The target is Heterogeneous nuclear ribonucleoprotein A0, like, from Cyprininae (possibly a single domain of it).

Target sequence: MSDGLVQLQSSSHHKNLLNAMWKLRTMGNLCDITVQVDFQGELEEFEAHQVVLAASSGYFESHLLANDQVKKIFLCDFLPHAFEKFLEYAYFGKIEVEKSYISTVLQMAKLLKCQDLVDACEAETPSGVSDETLQKDGVSSNTEVKTKQEPVRRATKRKKSLKVVGNIRDALV

Starting minibinder: NELSEEEERELSQLMQVMLALSNYHFEVQNGLLKGDESTEEVYERIFKEYGVSDKVKKLARKRWEKFKKRNQ

The predicted pose of the binder on its target:
């Protein structure tokens, strides 16, 4: 290789890009897909970017590449809060959740073929012990909403039917 | 409380079946399938594929019928 090549890079580029893409999503800009999440008749819609979903999830990759006219994907019987956590992960590569919610997130990550998130959840199983980044804030910080993301179509009644944080078996009712 | 082994298995089965039904819906909506199976034929195929319990079958049918009505 020639000695005349220089590499120009920024240590903050990836963070700035991810933040910018999240901001575009929360403002509804350039979104080209709606994911309709329906839990037992409680419907929530999430607007997003196909490229982010496809890059983060084998489920979305296969569905979005199967037809370039796709405008909406339906996820029946998915928990909207869990899907919101998946979106945060897809855009930022990290999420905070209560330990009691990990099994819920894990099941969804398996279905959506989000292997990185599956690996992260499994590292936090009883045999996994690396959570120093989550220990203090890790009450899944009652603040996941604090990402100040205010989805226009967010419904609050989901919380009452899914006190799942403490008992996931309610999904089997 | 944590889920029992049975409850965890039933939850996994239910989620898999509901996703399979959603995939079928997606394929029909996007012209990837003709959608000429009857509702019972779709259930029979998907329930057989995942080997689900009678409890999960009843939950899935109930949830899917409600979903279809909301999306009429």
């Amino acid at each position: 290789m020639s000695d005349g090549l220089v590499q120009l890079q920024s240590s903050s580029h990836h963070k700035n890009l991810l933040n910018a893409m999240w901001k575009l999503r929360t403002m509804g800009n350039l979104c080209d897909i709606t994911v309709q999440v329906d839990f037992q008749g409680e419907l929530e819609e999430f607007e997003a970017h196909q490229v982010v979903l496809a890059a983060s999830s084998g489920y979305f990759e296969s569905h979005l590449l199967a037809n370039d006219q796709v405008k909406k994907i339906f996820l029946c019987d998915f928990l909207p809060h869990a899907f919101e956590k998946f979106l945060e992960y897809a855009y930022f590569g990290k999420i905070e959740v209560e330990k009691s919610y990990i099994s819920t997130v894990l099941q969804m990550a398996k279905l959506l073929k989000c292997q990185d998130l599956v690996d992260a959840c499994e590292a936090e199983t009883p045999s996994g012990v690396s959570d120093e980044t989550l220990q203090k804030d890790g009450v899944s910080s009652n603040t996941e909403v604090k990402t100040k993301q205010e989805p226009v179509r967010r419904a609050t009644k989901r919380k009452k039917s899914l006190k799942v944080v403490g008992n996931i078996r309610d999904a089997l009712v | 409380n944590e889920l029992s082994e049975e409850e965890e298995r039933e939850l996994s089965q239910l989620m898999q079946v509901m996703l399979a039904l959603s995939n079928y819906h997606f394929e029909v909506q996007n012209g990837l399938l003709k959608g000429d199976e009857s509702t019972e034929e779709v259930y029979e195929r998907i329930f057989k594929e995942y080997g689900v319990s009678d409890k999960v079958k009843k939950l899935a049918r109930k949830r899917w019928e409600k979903f279809k009505k909301r999306n009429q």

All structures and binding effects here are computed rather than measured.

Q: Say we engineer F26I+W64Q into the binder. Is the prediction a gain, a loss, or no real change in binding?

A: A large loss. Binder F26, in helix 1, rests against target H63, V70 and I73, while W64, in helix 3, covers target C76. With both rings gone, no reliable bound structure emerges. Lost nonpolar surface is a plausible cause, but either mutation could be responsible. The starting sequence remains the working design.

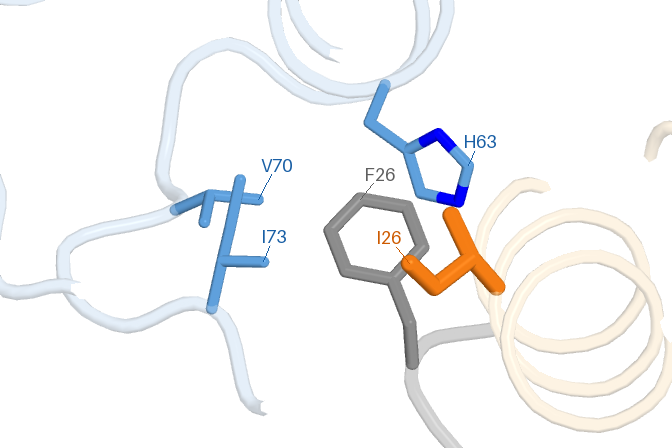
F26I beside target H63, V70 and I73, with the old side chain gray, the new one orange and target residues blue. In every panel, a dashed line is a polar contact in that particular model; the discussion ignores those that don't recur across predictions.

Q: Should I expect N71H to boost binding?

A: No, expect little change. In helix 3, binder N71 hydrogen-bonds to target Q36 and lies against F74. Histidine keeps both partners and adds a hydrogen bond to target D38, to no evident benefit. The mutation is set aside.

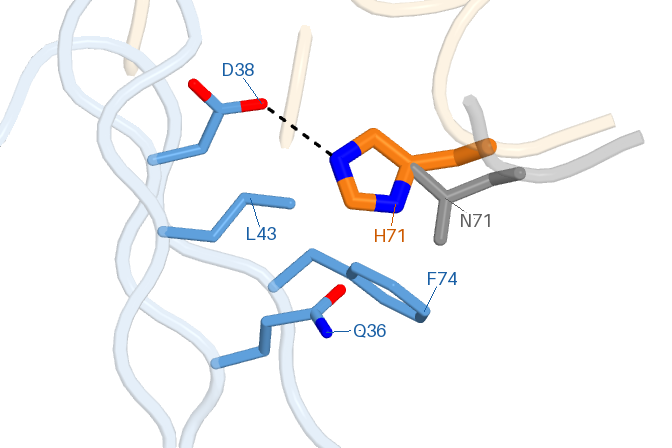
N71H with target Q36, D38 and F74.

Q: Does L11I improve complementarity with the target?

A: No, predicted binding is essentially unchanged. Leucine and isoleucine are equally sized hydrophobes, and from helix 1 both meet target I168 and L172. The working design keeps leucine.

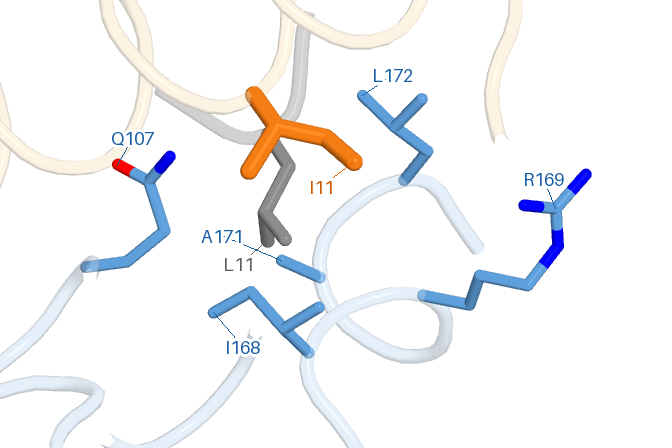
L11I with target I168 and L172.

Q: Suppose we introduce F26L+R63S. Gain, loss, or no real change?

A: A large predicted loss, with no dependable binding arrangement. Leucine replaces the ring facing target H63, V70 and I73. In helix 3, binder R63 forms a salt bridge with target D77, touches Q40 and hydrogen-bonds to the V173 backbone, a span that short, neutral serine is unlikely to cover. The two effects cannot be separated, and both mutations are dropped.

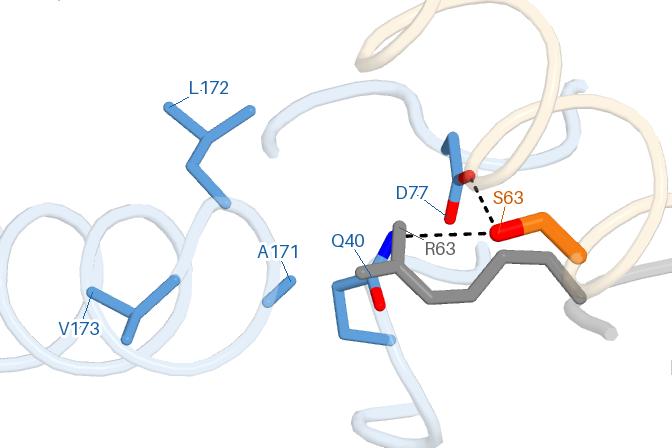
R63S with target Q40, D77 and V173.

Q: Should I expect L19M+N71H to strengthen binding?

A: Yes, a boost is predicted. In helix 1, M19 meets the same target residues as leucine did: Y59, F78 and L111. H71 again bonds to target D38, though now it only touches Q36. Binder M15 picks up target D77, while N23 loses its bond to target Y59 and R63 its bond to the V173 backbone.

Since N71H alone made little difference, the gain probably comes from L19M or the pairing; flexible methionine may fit this hydrophobic patch more closely. Both enter the working design.

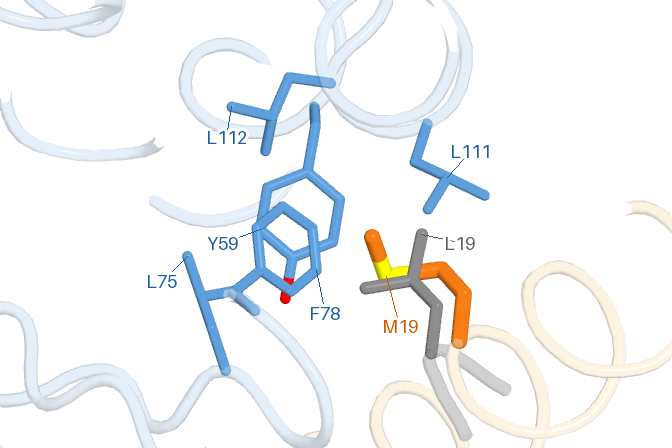
L19M with target Y59, F78 and L111.

Q: Does H25R make for a better interface?

A: Yes, predicted binding improves. Binder H25, in helix 1, touched target F74 at the start but has no lasting contact in the working design, and neither does arginine. Binder R63 gains a hydrogen bond to the target A171 backbone, but the contacts do not clearly explain the improvement. R25 is carried forward.

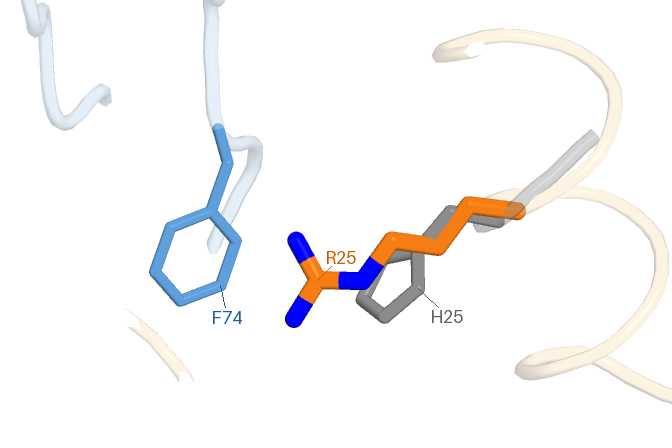
H25R near target F74.

Q: Say we put N23D into the binder. Gain, loss, or no real change?

A: No real change is predicted. From helix 1, both asparagine and aspartate hydrogen-bond to target H63, so the added charge seems to offer little. N23 stays.

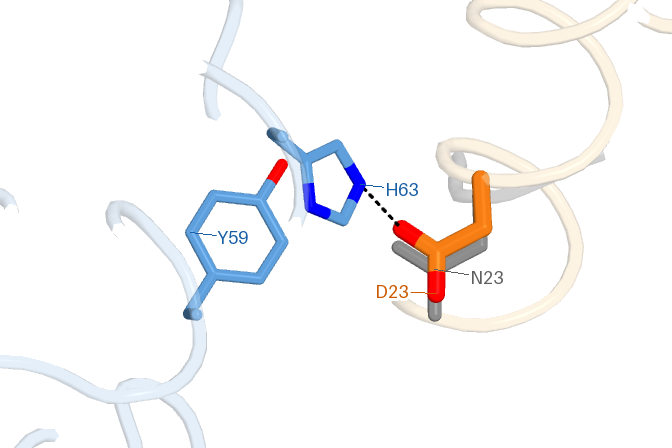
N23D with target Y59 and H63.

Q: Should I expect R25F to boost binding?

A: No, expect a steep decline. Where arginine makes no lasting contact, phenylalanine just grazes target F74, and binder H71 regains a bond to target Q36. Neither explains the drop, though this largely exposed position may prefer a charged side chain to a ring. R25 is retained.

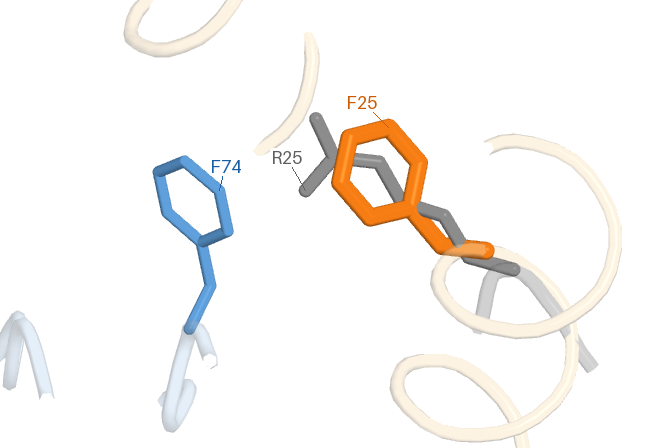
R25F near target F74.

Q: Does N1E improve complementarity with the target?

A: No, computed binding is about the same. Binder N1, in the opening loop, bonds to target R169 through its backbone. Glutamate holds no contact despite its opposite charge to R169, suggesting that this terminal bond matters little. The mutation is not kept.

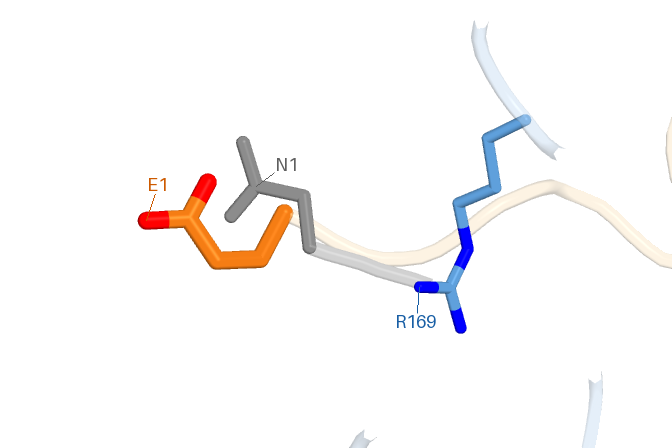
N1E near target R169.

Q: Say we build in L11F+R70M. Gain, loss, or no real change?

A: A large predicted loss. Binder F11 still meets target I168 and L172 but trades R169 for A171, while binder L14 and M15 lose target A171 and I168, respectively. In helix 3, M70 gives up arginine's salt bridge to target D38 and its contact with Q40, keeping only G41. Crowding by the ring, the missing charge, or both could be responsible. Neither mutation is adopted.

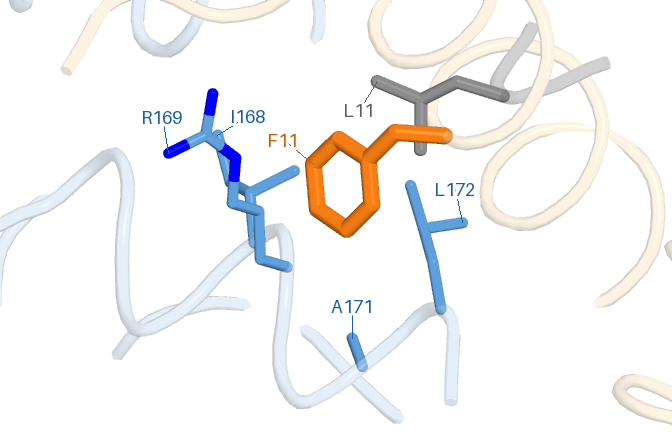
L11F with target I168, R169, A171 and L172.

Q: Should I expect L14A to help binding?

A: No, expect a sharp decline. Binder L14, in helix 1, leans on target A171, which alanine fails to reach. Binder M15 also loses target D77. Leucine's bulk probably fills space that a methyl group leaves empty, and L14 stays.

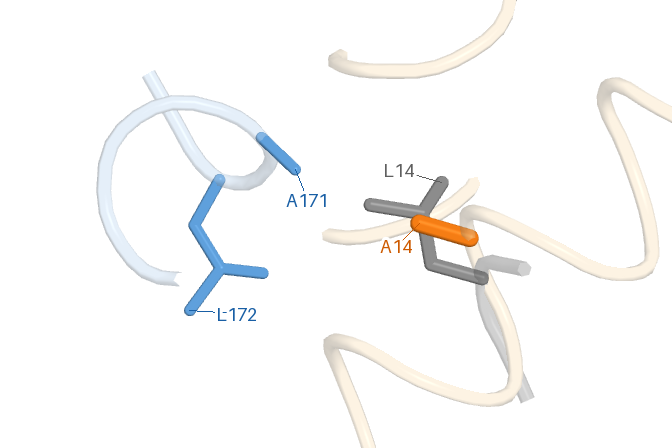
L14A with target A171 and L172.

Q: Does E7D+S22E improve the fit to the target?

A: No, predicted binding worsens greatly. Both sit in helix 1. D7 contacts target L172, which E7 only skims. S22 brushes target C76, whereas E22 brushes Y59 and F74. Binder N1 and L11 also lose target R169. A negative charge among aromatic rings may be costly, but neither mutation is tested alone, and both are discarded.

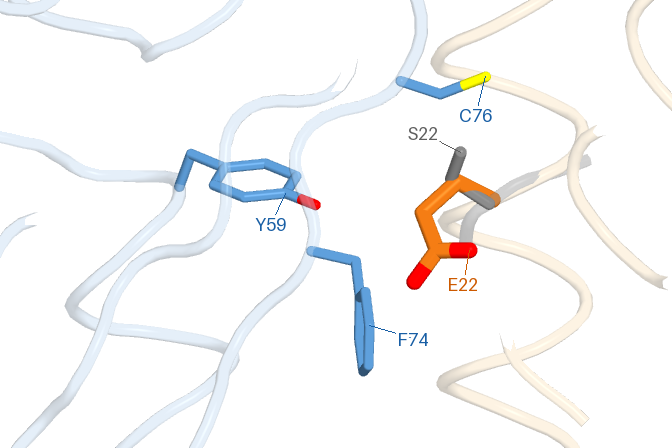
S22E with target Y59, F74 and C76.

Q: Say we make W64M. Gain, loss, or no real change?

A: A large predicted loss. Binder W64 covers target C76, while methionine keeps no stable hold on the target. Binder F67 gains target F74 without making up for it. Being hydrophobic is apparently not enough here, and the broad tryptophan ring is kept.

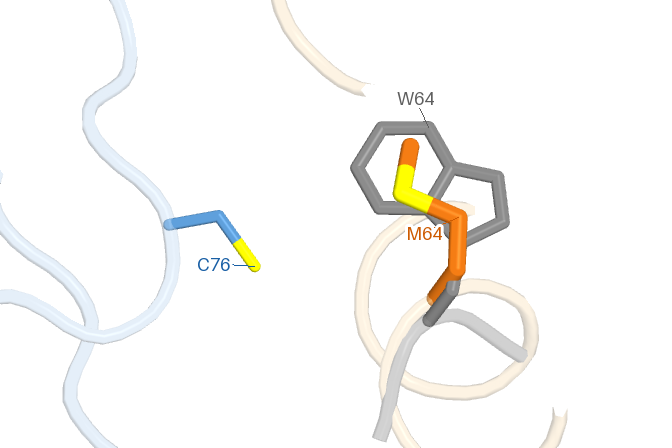
W64M near target C76.

Q: Should I expect M18K to boost binding?

A: No, expect a steep decline, with no trustworthy bound structure. Binder M18, in helix 1, lies against target D77. Lysine might seem a natural partner for aspartate, but burying its charge could cost more than any pairing repays. M18 remains.

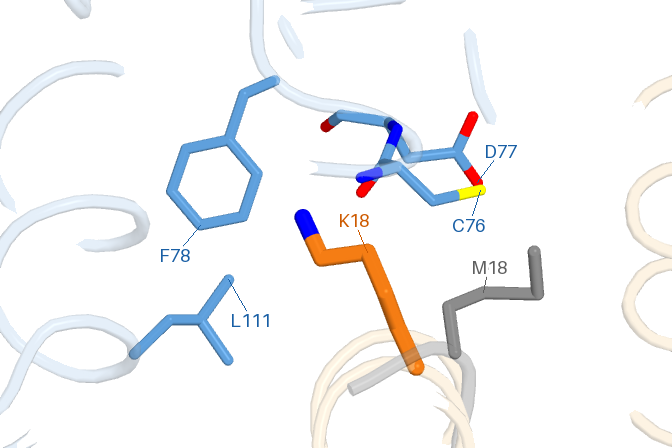
M18K laid onto the earlier design's pose, with target C76, D77 and F78.

Q: Does R63Y improve complementarity with the target?

A: No, predicted binding is much worse, and the binder finds no convincing placement. Binder R63 bridges to target D77, touches Q40 and A171, and bonds to the A171 backbone. Tyrosine is stiffer and uncharged, so it probably cannot do the same job. The mutation is dropped.

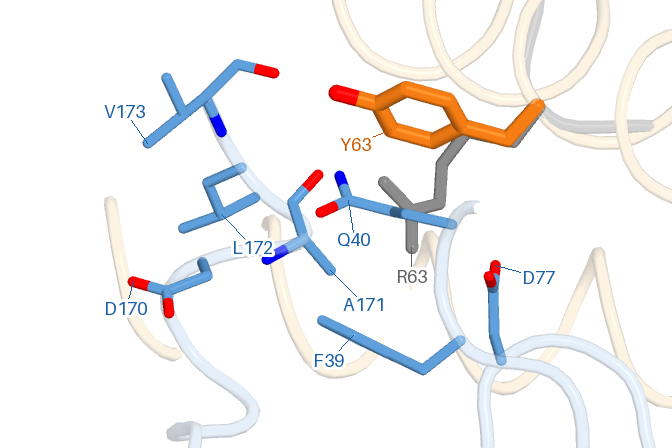
R63Y laid onto the earlier design's pose, with target Q40, D77 and A171.

Q: Suppose we introduce R63H. Gain, loss, or no real change?

A: A predicted loss, though milder than with tyrosine. The binder's histidine hydrogen-bonds to target Q40, D77 and the A171 backbone, but the salt bridge disappears, and binder L14 loses target A171. Hydrogen bonds seem only a partial substitute for arginine's charge and reach. R63 stays.

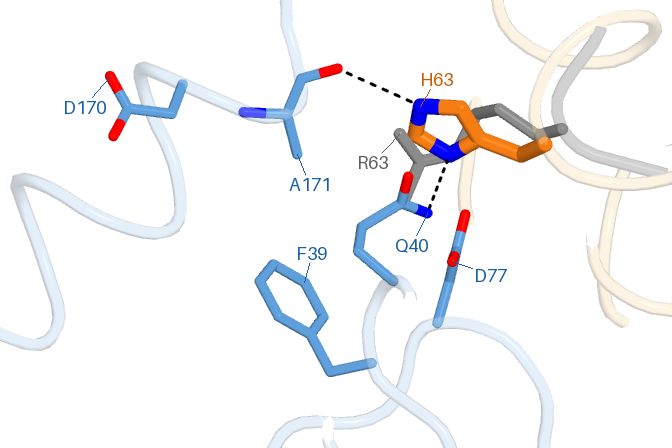
R63H with target Q40, D77 and A171.

Q: Should I expect S22N to strengthen binding?

A: Yes, a boost is predicted. Binder S22 bonded to the target C76 backbone at the start but now only grazes that residue. Asparagine restores the bond and nestles against target L75 and C76, and binder F26 regains target I73, although H71 loses target F74. The longer, neutral amide appears well suited to the edge of this strand. N22 joins the working design.

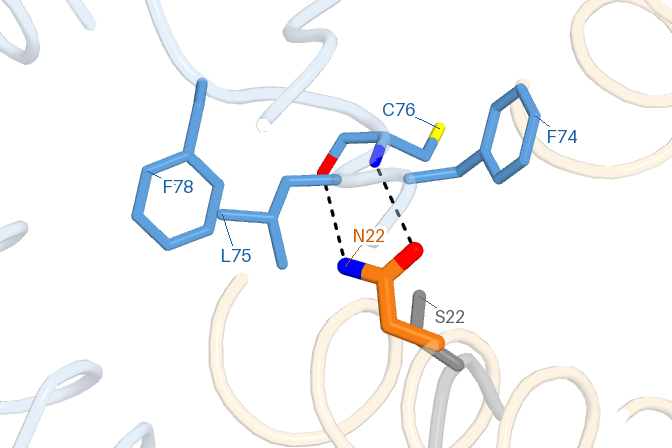
S22N with target L75 and C76.

Q: Does E2Y improve the interface?

A: No, predicted binding worsens sharply. In the opening loop, binder E2 skims target R169, while Y2 bonds to it through the backbone. Binder E7 gains a salt bridge to R169, but L14 and M15 lose target A171 and I168, respectively. The new contacts may come at the expense of helix 1 packing. The mutation is not kept.

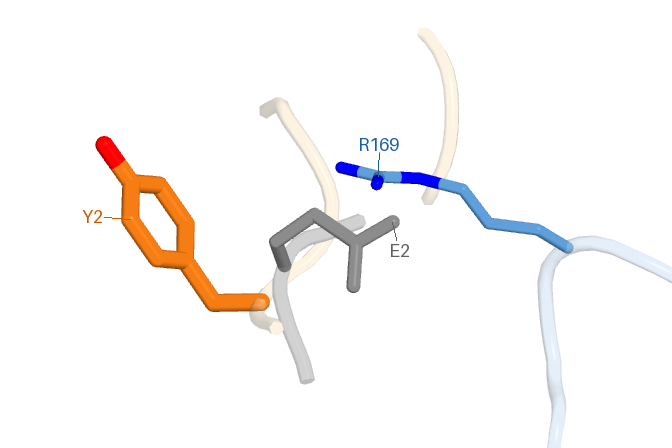
E2Y near target R169.

The best design overall carries L19M+N22's mutation S22N, together with H25R+N71H, and is predicted to bind far better than the start, with a confidently modelled interface.

Final sequence: NELSEEEERELSQLMQVMMALNNYRFEVQNGLLKGDESTEEVYERIFKEYGVSDKVKKLARKRWEKFKKRHQ

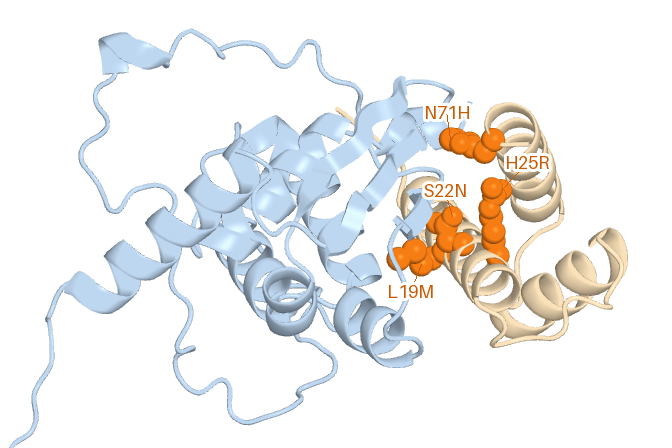
The final complex, with the target pale blue, the binder pale orange and side chains that differ from the start as orange spheres.

For this target, the predictions favor a nonpolar face on binder helix 1: leucine or isoleucine at 11 against target I168 and L172, L14 against A171, M18 beside D77, and M19 among Y59, L75, F78 and L111. Binder N22 supplies a neutral bond to the target C76 backbone, and arginine is preferred at 25 for reasons the contacts leave unclear. On helix 3, they favor W64 over target C76 and R63 paired with target D77.

Binder F26, against target H63, V70 and I73, and R70, paired with target D38, also look worth keeping, although each was changed only alongside another mutation. Binder positions 1, 23 and 71 tolerate the polar swaps tried. The predictions argue against smaller side chains at 14 or 64, lysine at 18, tyrosine at 2, phenylalanine at 25 and replacing arginine at 63, even where a mutation adds new contacts.